# Shaping a minibinder for a bacterial helix-turn-helix protein

How does a binder cover a surface where small greasy patches lie among charged and polar side chains? It has to shield the nonpolar parts from water while leaving the polar groups either wet or suitably paired. That is the problem posed by this mostly helical site on a bacterial helix-turn-helix domain-containing protein.

Target sequence: MEIKDIIKHIHCYMELQNNAERITQEDMAKRIGISKRAYSEYYRGNNKPLGMKVLLRMLNKLTNDEIIKIVRMWQEDETRGRKREKKEKII

Starting minibinder, 86 residues long: PTEAEVEREVNAVIARAVERVIKAAHKAVETGDLREVDRAKAELTREVAEVLRRSGIKRLYKKVGKKLARALRRMKRYVELLLKLQ

A model of the two together, with the target as the first chain:
Amino acid sequence: MEIKDIIKHIHCYMELQNNAERITQEDMAKRIGISKRAYSEYYRGNNKPLGMKVLLRMLNKLTNDEIIKIVRMWQEDETRGRKREKKEKII
Amino acid sequence: PTEAEVEREVNAVIARAVERVIKAAHKAVETGDLREVDRAKAELTREVAEVLRRSGIKRLYKKVGKKLARALRRMKRYVELLLKLQ
Repeated sequence: MEIKDIIKHIHCYMELQNNAERITQEDMAKRIGISKRAYSEYYRGNNKPLGMKVLLRMLNKLTNDEIIKIVRMWQEDETRGRKREKKEKII
Repeated sequence: PTEAEVEREVNAVIARAVERVIKAAHKAVETGDLREVDRAKAELTREVAEVLRRSGIKRLYKKVGKKLARALRRMKRYVELLLKLQ
């Protein structure tokens, strides 16, 4: 699971809560408190670390069940990422 | 009824369907069974069609139909993204 997948999931969830209407990346960035450029980079999969405050703001847009699932899947993805990095060093 | 009143009713139907789809999607993640998602989407389609039929305002059919199509597409995308996070 990559950061962009989380960003896209939250964006889509918020669009559904917006009566299934589009929310632009600019509007999403405003709601989260970051620049449009920063949001676009996260959305495209530029693997920059999220700030803790930004992460909390994004999680607060989700249901309790979604928060739990993302946090658990993030933990598993970090484990998978370490294995992938070890493979790349060997190759 | 006015066009605005019909559109507000359609929005209310969509909002309820959004909640049904989200709940069904989370259940589908646990069960592997998408039938409740499919039923929620089908019910949305029927309810919107009924609102339009009762309204008698035929010029809204295309506009509301496009809104319905967008809503169904976003619901599908939500389910796909949720499953990908698994």

The binder meets the target with its first and third helices. Every interface here is generated by a model, and every effect on binding is predicted from it rather than measured. Each variant is built on and compared with the baseline, the best design so far.

## Val18Ile and Leu81Phe

What comes of enlarging a nonpolar side chain on each contacting helix? Computed binding goes down, and the starting design remains the baseline.

In helix 1, Ile18 keeps valine's contact with target Leu16 and also reaches Asn19. In helix 3, Leu81 lies against target Lys8, His9 and Cys12, whereas Phe81 meets only His9. Binder Glu19 also loses its hydrogen bond to target Gln17. The ring may fit poorly, but either edit could be responsible.

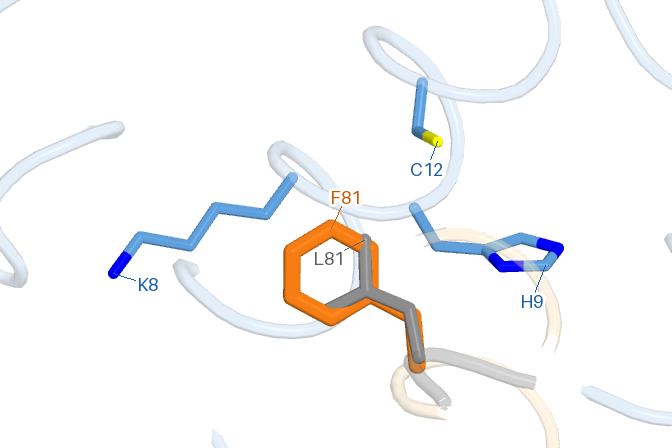
Leu81Phe beside target Lys8, His9 and Cys12, with the old side chain gray, the new one orange and target residues blue. In every panel, a dashed line is a polar contact in that particular model; the description keeps to bonds found in a majority of the models.

## Val29Tyr and Leu85Ile

How does a tyrosine in helix 1 fare alongside an isoleucine at the end of helix 3? The pair is expected to enhance affinity, and both edits enter the baseline.

Val29 only grazes target Lys69. Tyr29 rests against Lys69, Met73 and Glu76 and hydrogen-bonds to Glu76, its ring and hydroxyl plausibly suiting this mixed patch. Ile85 keeps leucine's contacts with target Met1 and Met73 but gives up Asp5 and His9. The contacts point toward tyrosine, although its effect is not isolated.

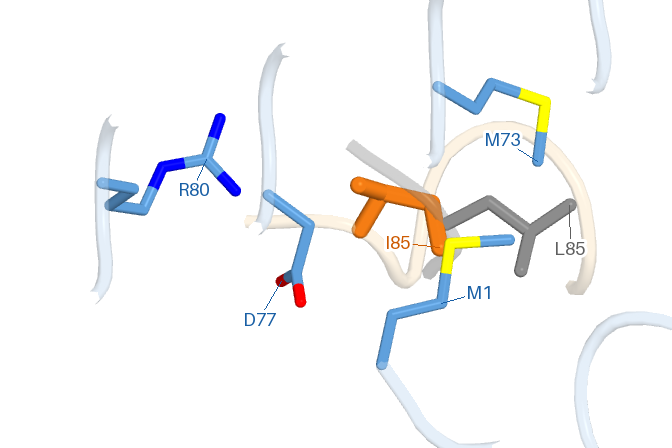
Leu85Ile near target Met1, Met73, Asp77 and Arg80, with the old binder laid onto the new pose.

## Ile22Val

Does removing a carbon from position 22 in helix 1 matter? Predicted binding is essentially unchanged, so the baseline keeps isoleucine.

Both side chains lean on target Tyr13, which suggests that the smaller branched residue covers this aromatic neighbor adequately.

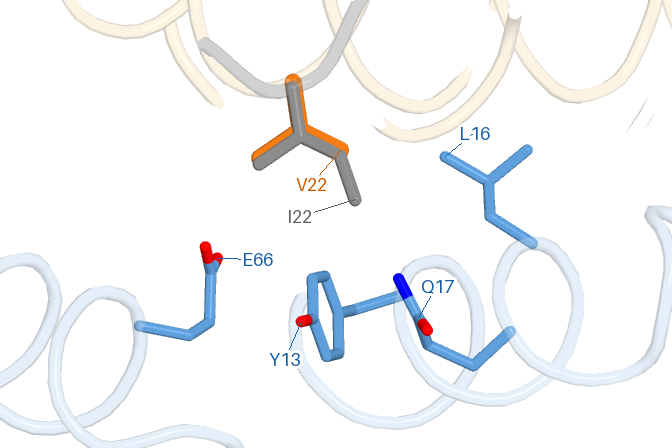
Ile22Val among target Tyr13, Leu16, Gln17 and Glu66.

## Ala71Val and Ile85Met

What if helix 3 gains a bulkier residue at 71 and a more flexible one at 85? The variant scores below the baseline and is set aside.

Val71 settles against target Ala20, which alanine hardly reaches. Met85 adds target Asp5 and His9 to isoleucine's contacts, plus a backbone hydrogen bond to Arg80. However, binder Ile14 and Lys67 lose their contacts with target Asn19. Extra bulk at 71 may disturb that target loop, though the two edits cannot be separated.

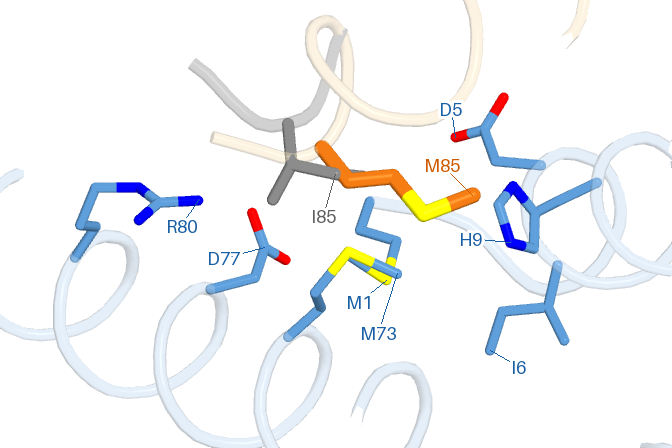
Ile85Met with nearby target residues, including Met1, Asp5, His9, Met73 and Arg80.

## Ala71Glu and Leu81Ala

How does helix 3 respond to an acid at 71 and a mere methyl group at 81? Predicted binding is greatly reduced, and neither edit is kept.

In the baseline, Ala71 sits at the edge of target Ala20, and Leu81 touches target Lys8 and Cys12. The variant cannot be placed reliably on the target, so no new contacts are available to explain the result.

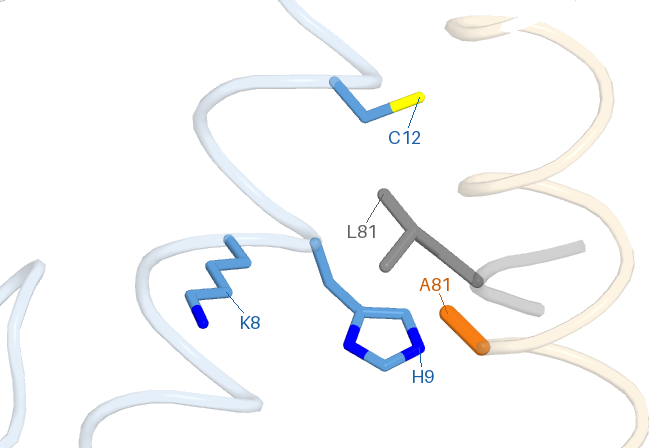
The site of Leu81Ala, with target Lys8, His9 and Cys12.

## Glu7Tyr and Leu81Ile

What happens when tyrosine replaces an acid early in helix 1 and Leu81 becomes its isomer? Computed binding goes up, making this variant the baseline.

Neither residue at position 7 has a lasting contact with the target. Ile81 stays on target Cys12 and trades Lys8 for His9, while binder Lys67 and Arg77 lose hydrogen bonds to target Asn19 and Tyr43, respectively. Branching nearer the backbone may fit this spot better, but an indirect contribution from Tyr7 remains possible.

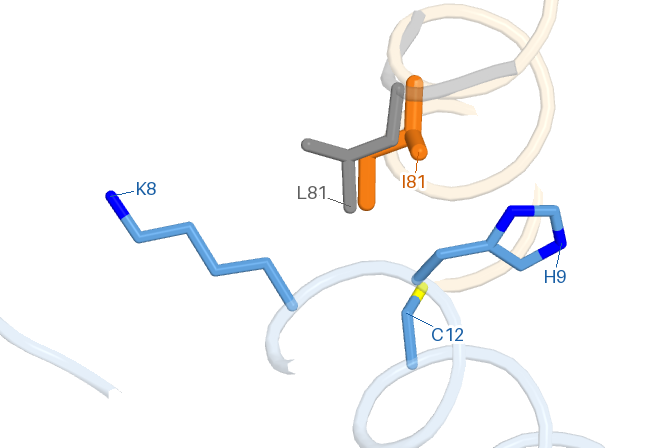
Leu81Ile alongside target Lys8, His9 and Cys12.

## Glu30Leu

What is the effect of exchanging a charge in helix 1 for a hydrocarbon? The edit is predicted to diminish binding sharply, and Glu30 stays.

Glutamate forms a salt bridge with target Lys69, whereas leucine finds no stable partner. Next door, binder Tyr29 loses its contact with Lys69 and its hydrogen bond to target Glu76. The charge pair probably both attracts the target and helps organize the surrounding patch.

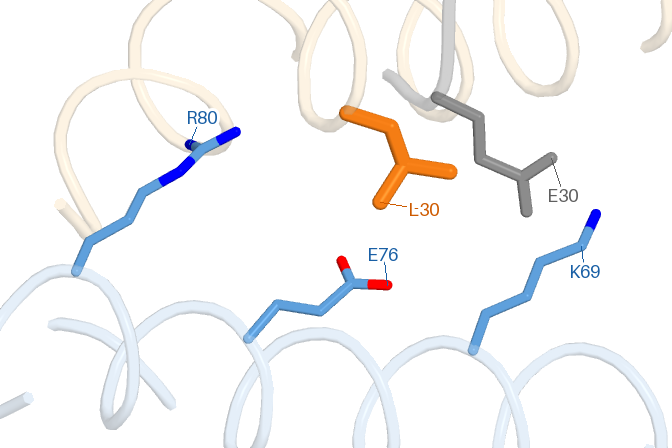
Glu30Leu near target Lys69, Glu76 and Arg80.

## Glu19Asn

How does a shorter, neutral side chain do at binder position 19? It scores about level with the baseline, which retains glutamate.

From helix 1, Glu19 hydrogen-bonds to target Gln17, while asparagine only brushes it. The bond seems to be worth little, perhaps because water can satisfy the same groups.

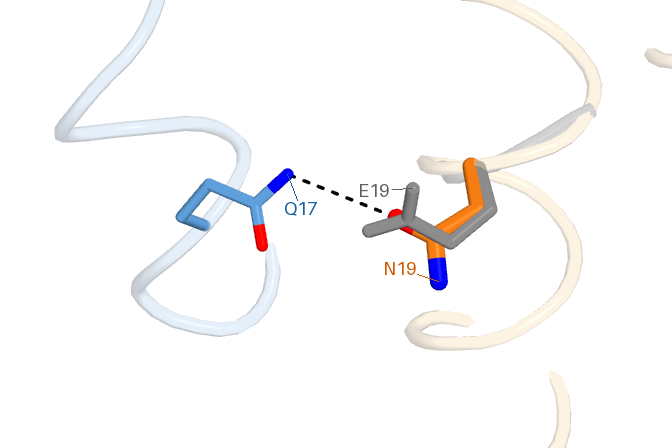
Binder edit Glu19Asn beside target Gln17.

## Ile85Phe

What does an aromatic ring do at the end of helix 3? It is predicted to boost binding, and Phe85 is carried forward.

In the current baseline, Ile85 no longer holds any consistent contact with the target. Phe85 reaches target Met1, Asp5 and Met73 and makes a backbone hydrogen bond to Arg80. Binder Lys84 also gains a salt bridge with Asp5. A broad ring suits pliable, nonpolar methionines and may steady this end of the helix.

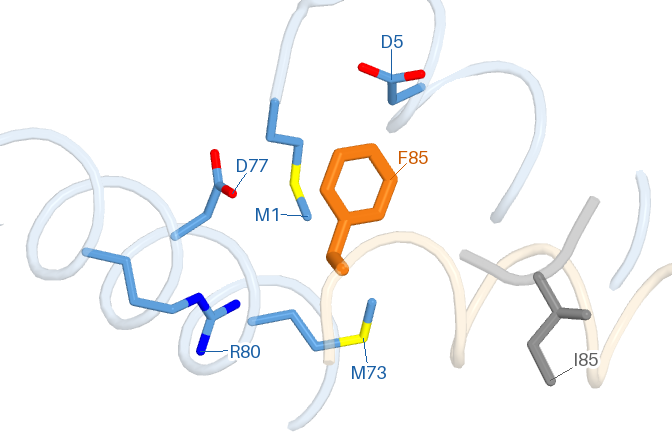
Ile85Phe near target Met1, Asp5, Met73, Asp77 and Arg80, with the old binder superimposed on the new pose.

## Phe85Leu

How does the original leucine compare in this setting? Predicted binding is reduced, so phenylalanine remains.

Leu85 still touches target Met1 and Met73, but it lacks the Asp5 contact and the backbone bond to Arg80. The salt bridge from binder Lys84 to Asp5 disappears too. Size and shape therefore appear to matter beyond simple greasiness.

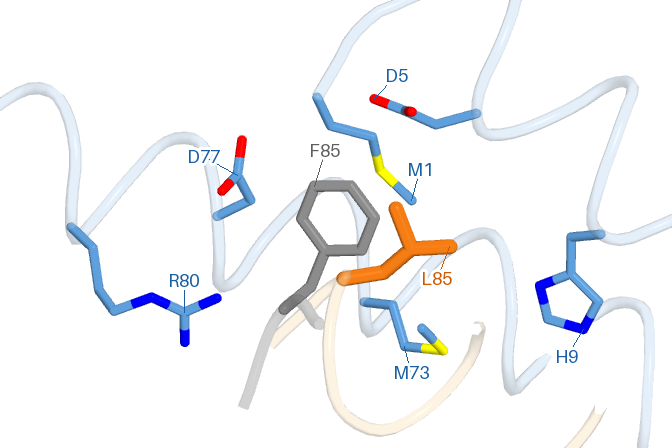
Phe85Leu among target Met1, Asp5, His9, Met73, Asp77 and Arg80.

## Glu30Lys and Ala71Leu

What follows from reversing the charge at 30 while enlarging residue 71? Computed binding goes down steeply, and the baseline stands.

Lys30 loses glutamate's salt bridge to target Lys69, which it would tend to repel. Leu71 makes fuller contact with target Ala20 than alanine does, but binder Asn11 and Ile14 no longer nestle against target Asn19, despite new hydrogen bonds to that loop. Both changes echo earlier variants, and both may contribute.

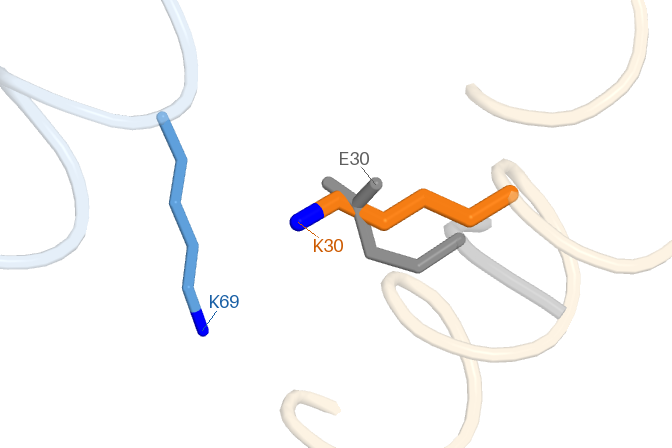
Glu30Lys shown with target Lys69.

## Val18Lys and Leu82Met

How do a lysine in helix 1 and a methionine in helix 3 affect the interface? Together they are expected to reduce affinity, and both are dropped.

Val18 covers target Leu16, whereas Lys18 turns to hydrogen-bond with Gln17, and binder Asn11 and Ile14 lose contacts with target Asn19. Met82 keeps leucine's contact with target Met73 but exchanges His9 for Lys69. Giving up nonpolar cover for a polar bond may be a poor trade, although methionine could share the cost.

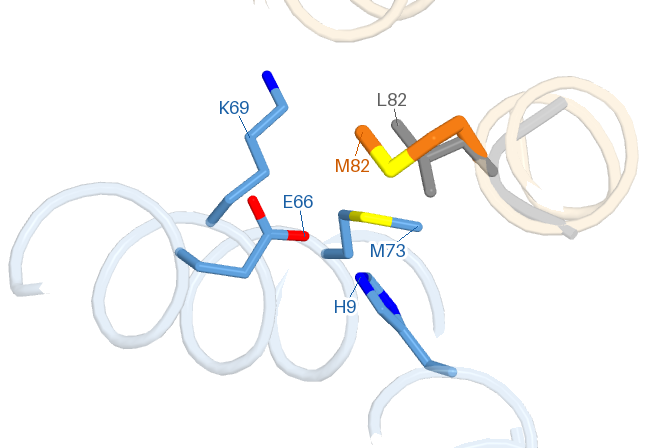
Leu82Met among target His9, Glu66, Lys69 and Met73.

## Lys84Gln and Phe85Met

What if the end of helix 3 carries a neutral amide and a flexible, sulfur-containing side chain? This variant scores far below the baseline and is not kept.

Gln84 scarcely reaches target Asp5 and cannot reproduce lysine's salt bridge. Met85 retains all of phenylalanine's partners and adds target His9, which binder Leu82 lets go. The lost charge pair is a plausible cause, but a flexible chain may also gain less than a rigid ring from the same neighbors.

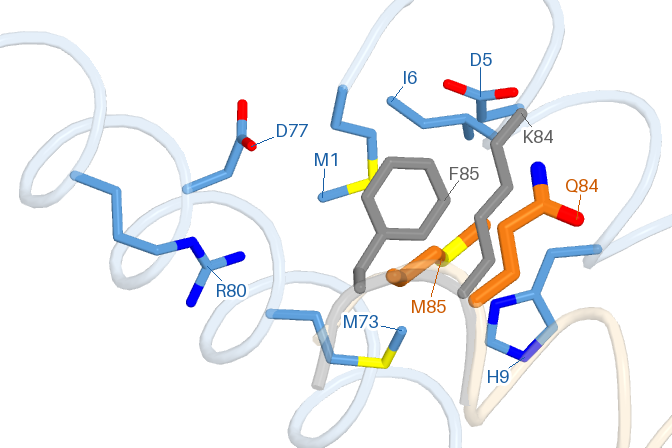
Phe85Met and Lys84Gln with target residues including Met1, Asp5, His9, Met73 and Arg80.

## Gln86Arg

Does a positive side chain at the binder's C-terminus make a difference? Predicted binding is about the same, and Gln86 stays.

This residue lies just past helix 3, where glutamine and arginine alike only skim target Arg80. The like charges presumably have room to avoid each other.

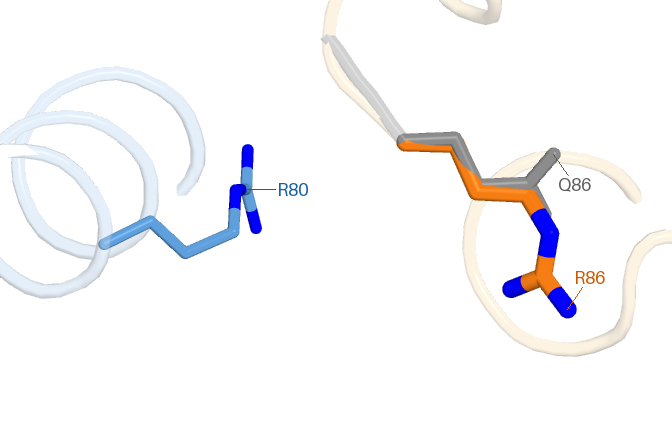
Gln86Arg next to target Arg80.

## Gln86Asn

What about a shorter amide in the same place? Computed binding holds roughly steady, leaving the baseline as it is.

Like glutamine, Asn86 has only glancing contact with target Arg80, consistent with a position that contributes little to the interface.

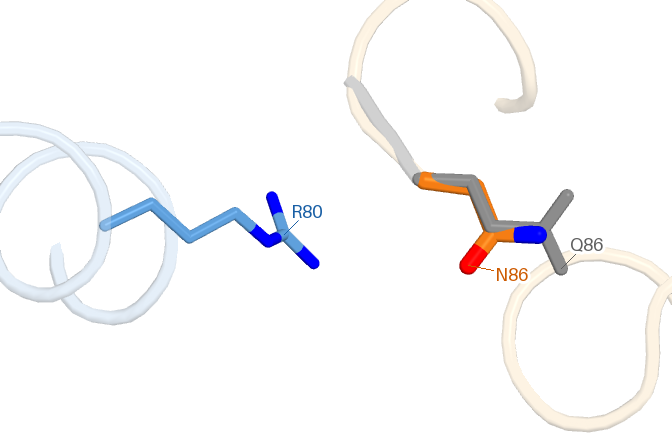
Gln86Asn next to target Arg80.

## Val18Leu and Arg70Gln

How does a longer nonpolar residue in helix 1 combine with a neutralized charge in helix 3? The edits are expected to reduce affinity greatly, so neither is adopted.

Leu18 touches target Leu16 as valine does, and position 70 stays marginal to target Ala20. Elsewhere, binder Asn11 and Ile14 come away from target Asn19, breaking Asn11's backbone hydrogen bond. Leucine might nudge helix 1 off the loop, but an effect of losing arginine cannot be excluded.

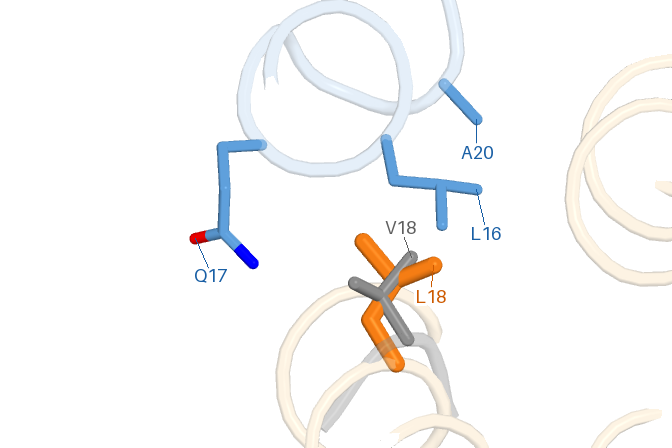
Val18Leu beside target Leu16, Gln17 and Ala20.

## Glu19Asp and His26Leu

What results from a shorter acid at 19 and a nonpolar residue at 26, both in helix 1? Predicted binding is strongly reduced, and the baseline is retained.

Asp19 falls short of glutamate's hydrogen bond to target Gln17. Leu26 keeps histidine's contact with target Lys69 but cannot hydrogen-bond to Glu66, and binder Tyr78 also sits less snugly against Glu66. Since Glu19Asn loses the Gln17 bond at little cost, His26Leu is the likelier cause, though it is not tested alone.

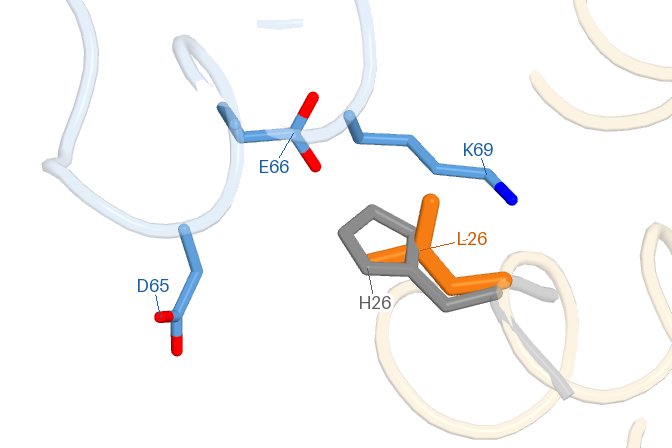
His26Leu near target Asp65, Glu66 and Lys69.

## Lys67Asn and Arg77Ala

What happens when helix 3 sheds two positive charges? Predicted binding is effectively unchanged, and the edits are not carried forward.

Asn67 lacks lysine's salt bridge to target Glu21, and Ala77 keeps little of arginine's contact with target Cys12. Those interactions may be modest, or new hydrogen bonds from binder Asn11 to target Asn19 and from binder Arg74 to the backbone of target Ala20 may compensate.

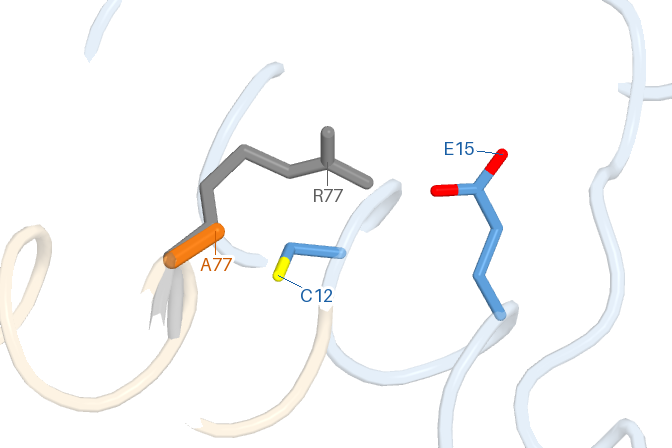
Arg77Ala beside target Cys12 and Glu15.

## What this target wants from a binder

The best design overall is the baseline established by Ile85Phe. It differs from the start by Glu7Tyr, Val29Tyr, Leu81Ile and Leu85Phe. Its predicted binding is greatly improved, and its interface is modelled with confidence.

Final sequence: PTEAEVYREVNAVIARAVERVIKAAHKAYETGDLREVDRAKAELTREVAEVLRRSGIKRLYKKVGKKLARALRRMKRYVEILLKFQ

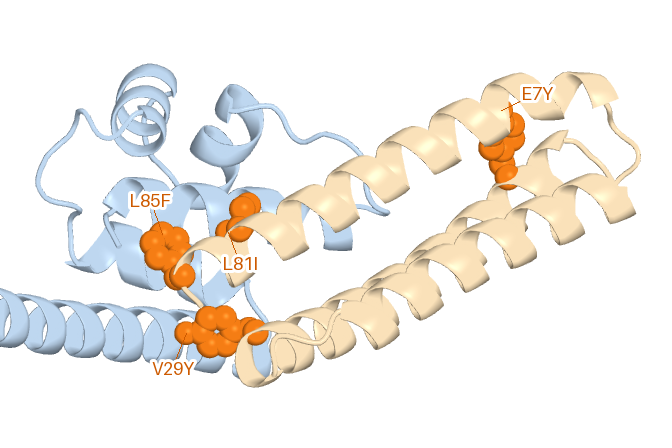
The whole final complex, with the target pale blue, the binder pale orange and side chains that differ from the start as orange spheres.

On binder helix 1, the predictions favor an acid at 30 facing target Lys69. With less certainty, because the evidence comes from paired edits, they favor tyrosine at 29, a hydrogen-bonding histidine at 26 and a compact valine at 18 over target Leu16.

On helix 3, they favor an aromatic ring at 85 against target Met1 and Met73. Paired edits also support isoleucine at 81, lysine at 84 opposite target Asp5, and a small alanine at 71. Binder Arg74 and Tyr78 make broad contacts but are never edited, so their importance is inferred from structure alone. Positions 22 and 86 tolerate the replacements tried, as do 67 and 77 together, and 19 accepts asparagine.

The predictions argue against removing the acid at 30 or shrinking the ring at 85 to an aliphatic chain. They also suggest avoiding extra bulk at 18 or 71, which repeatedly accompanies lost contacts with the target loop from Asn19 to Arg22.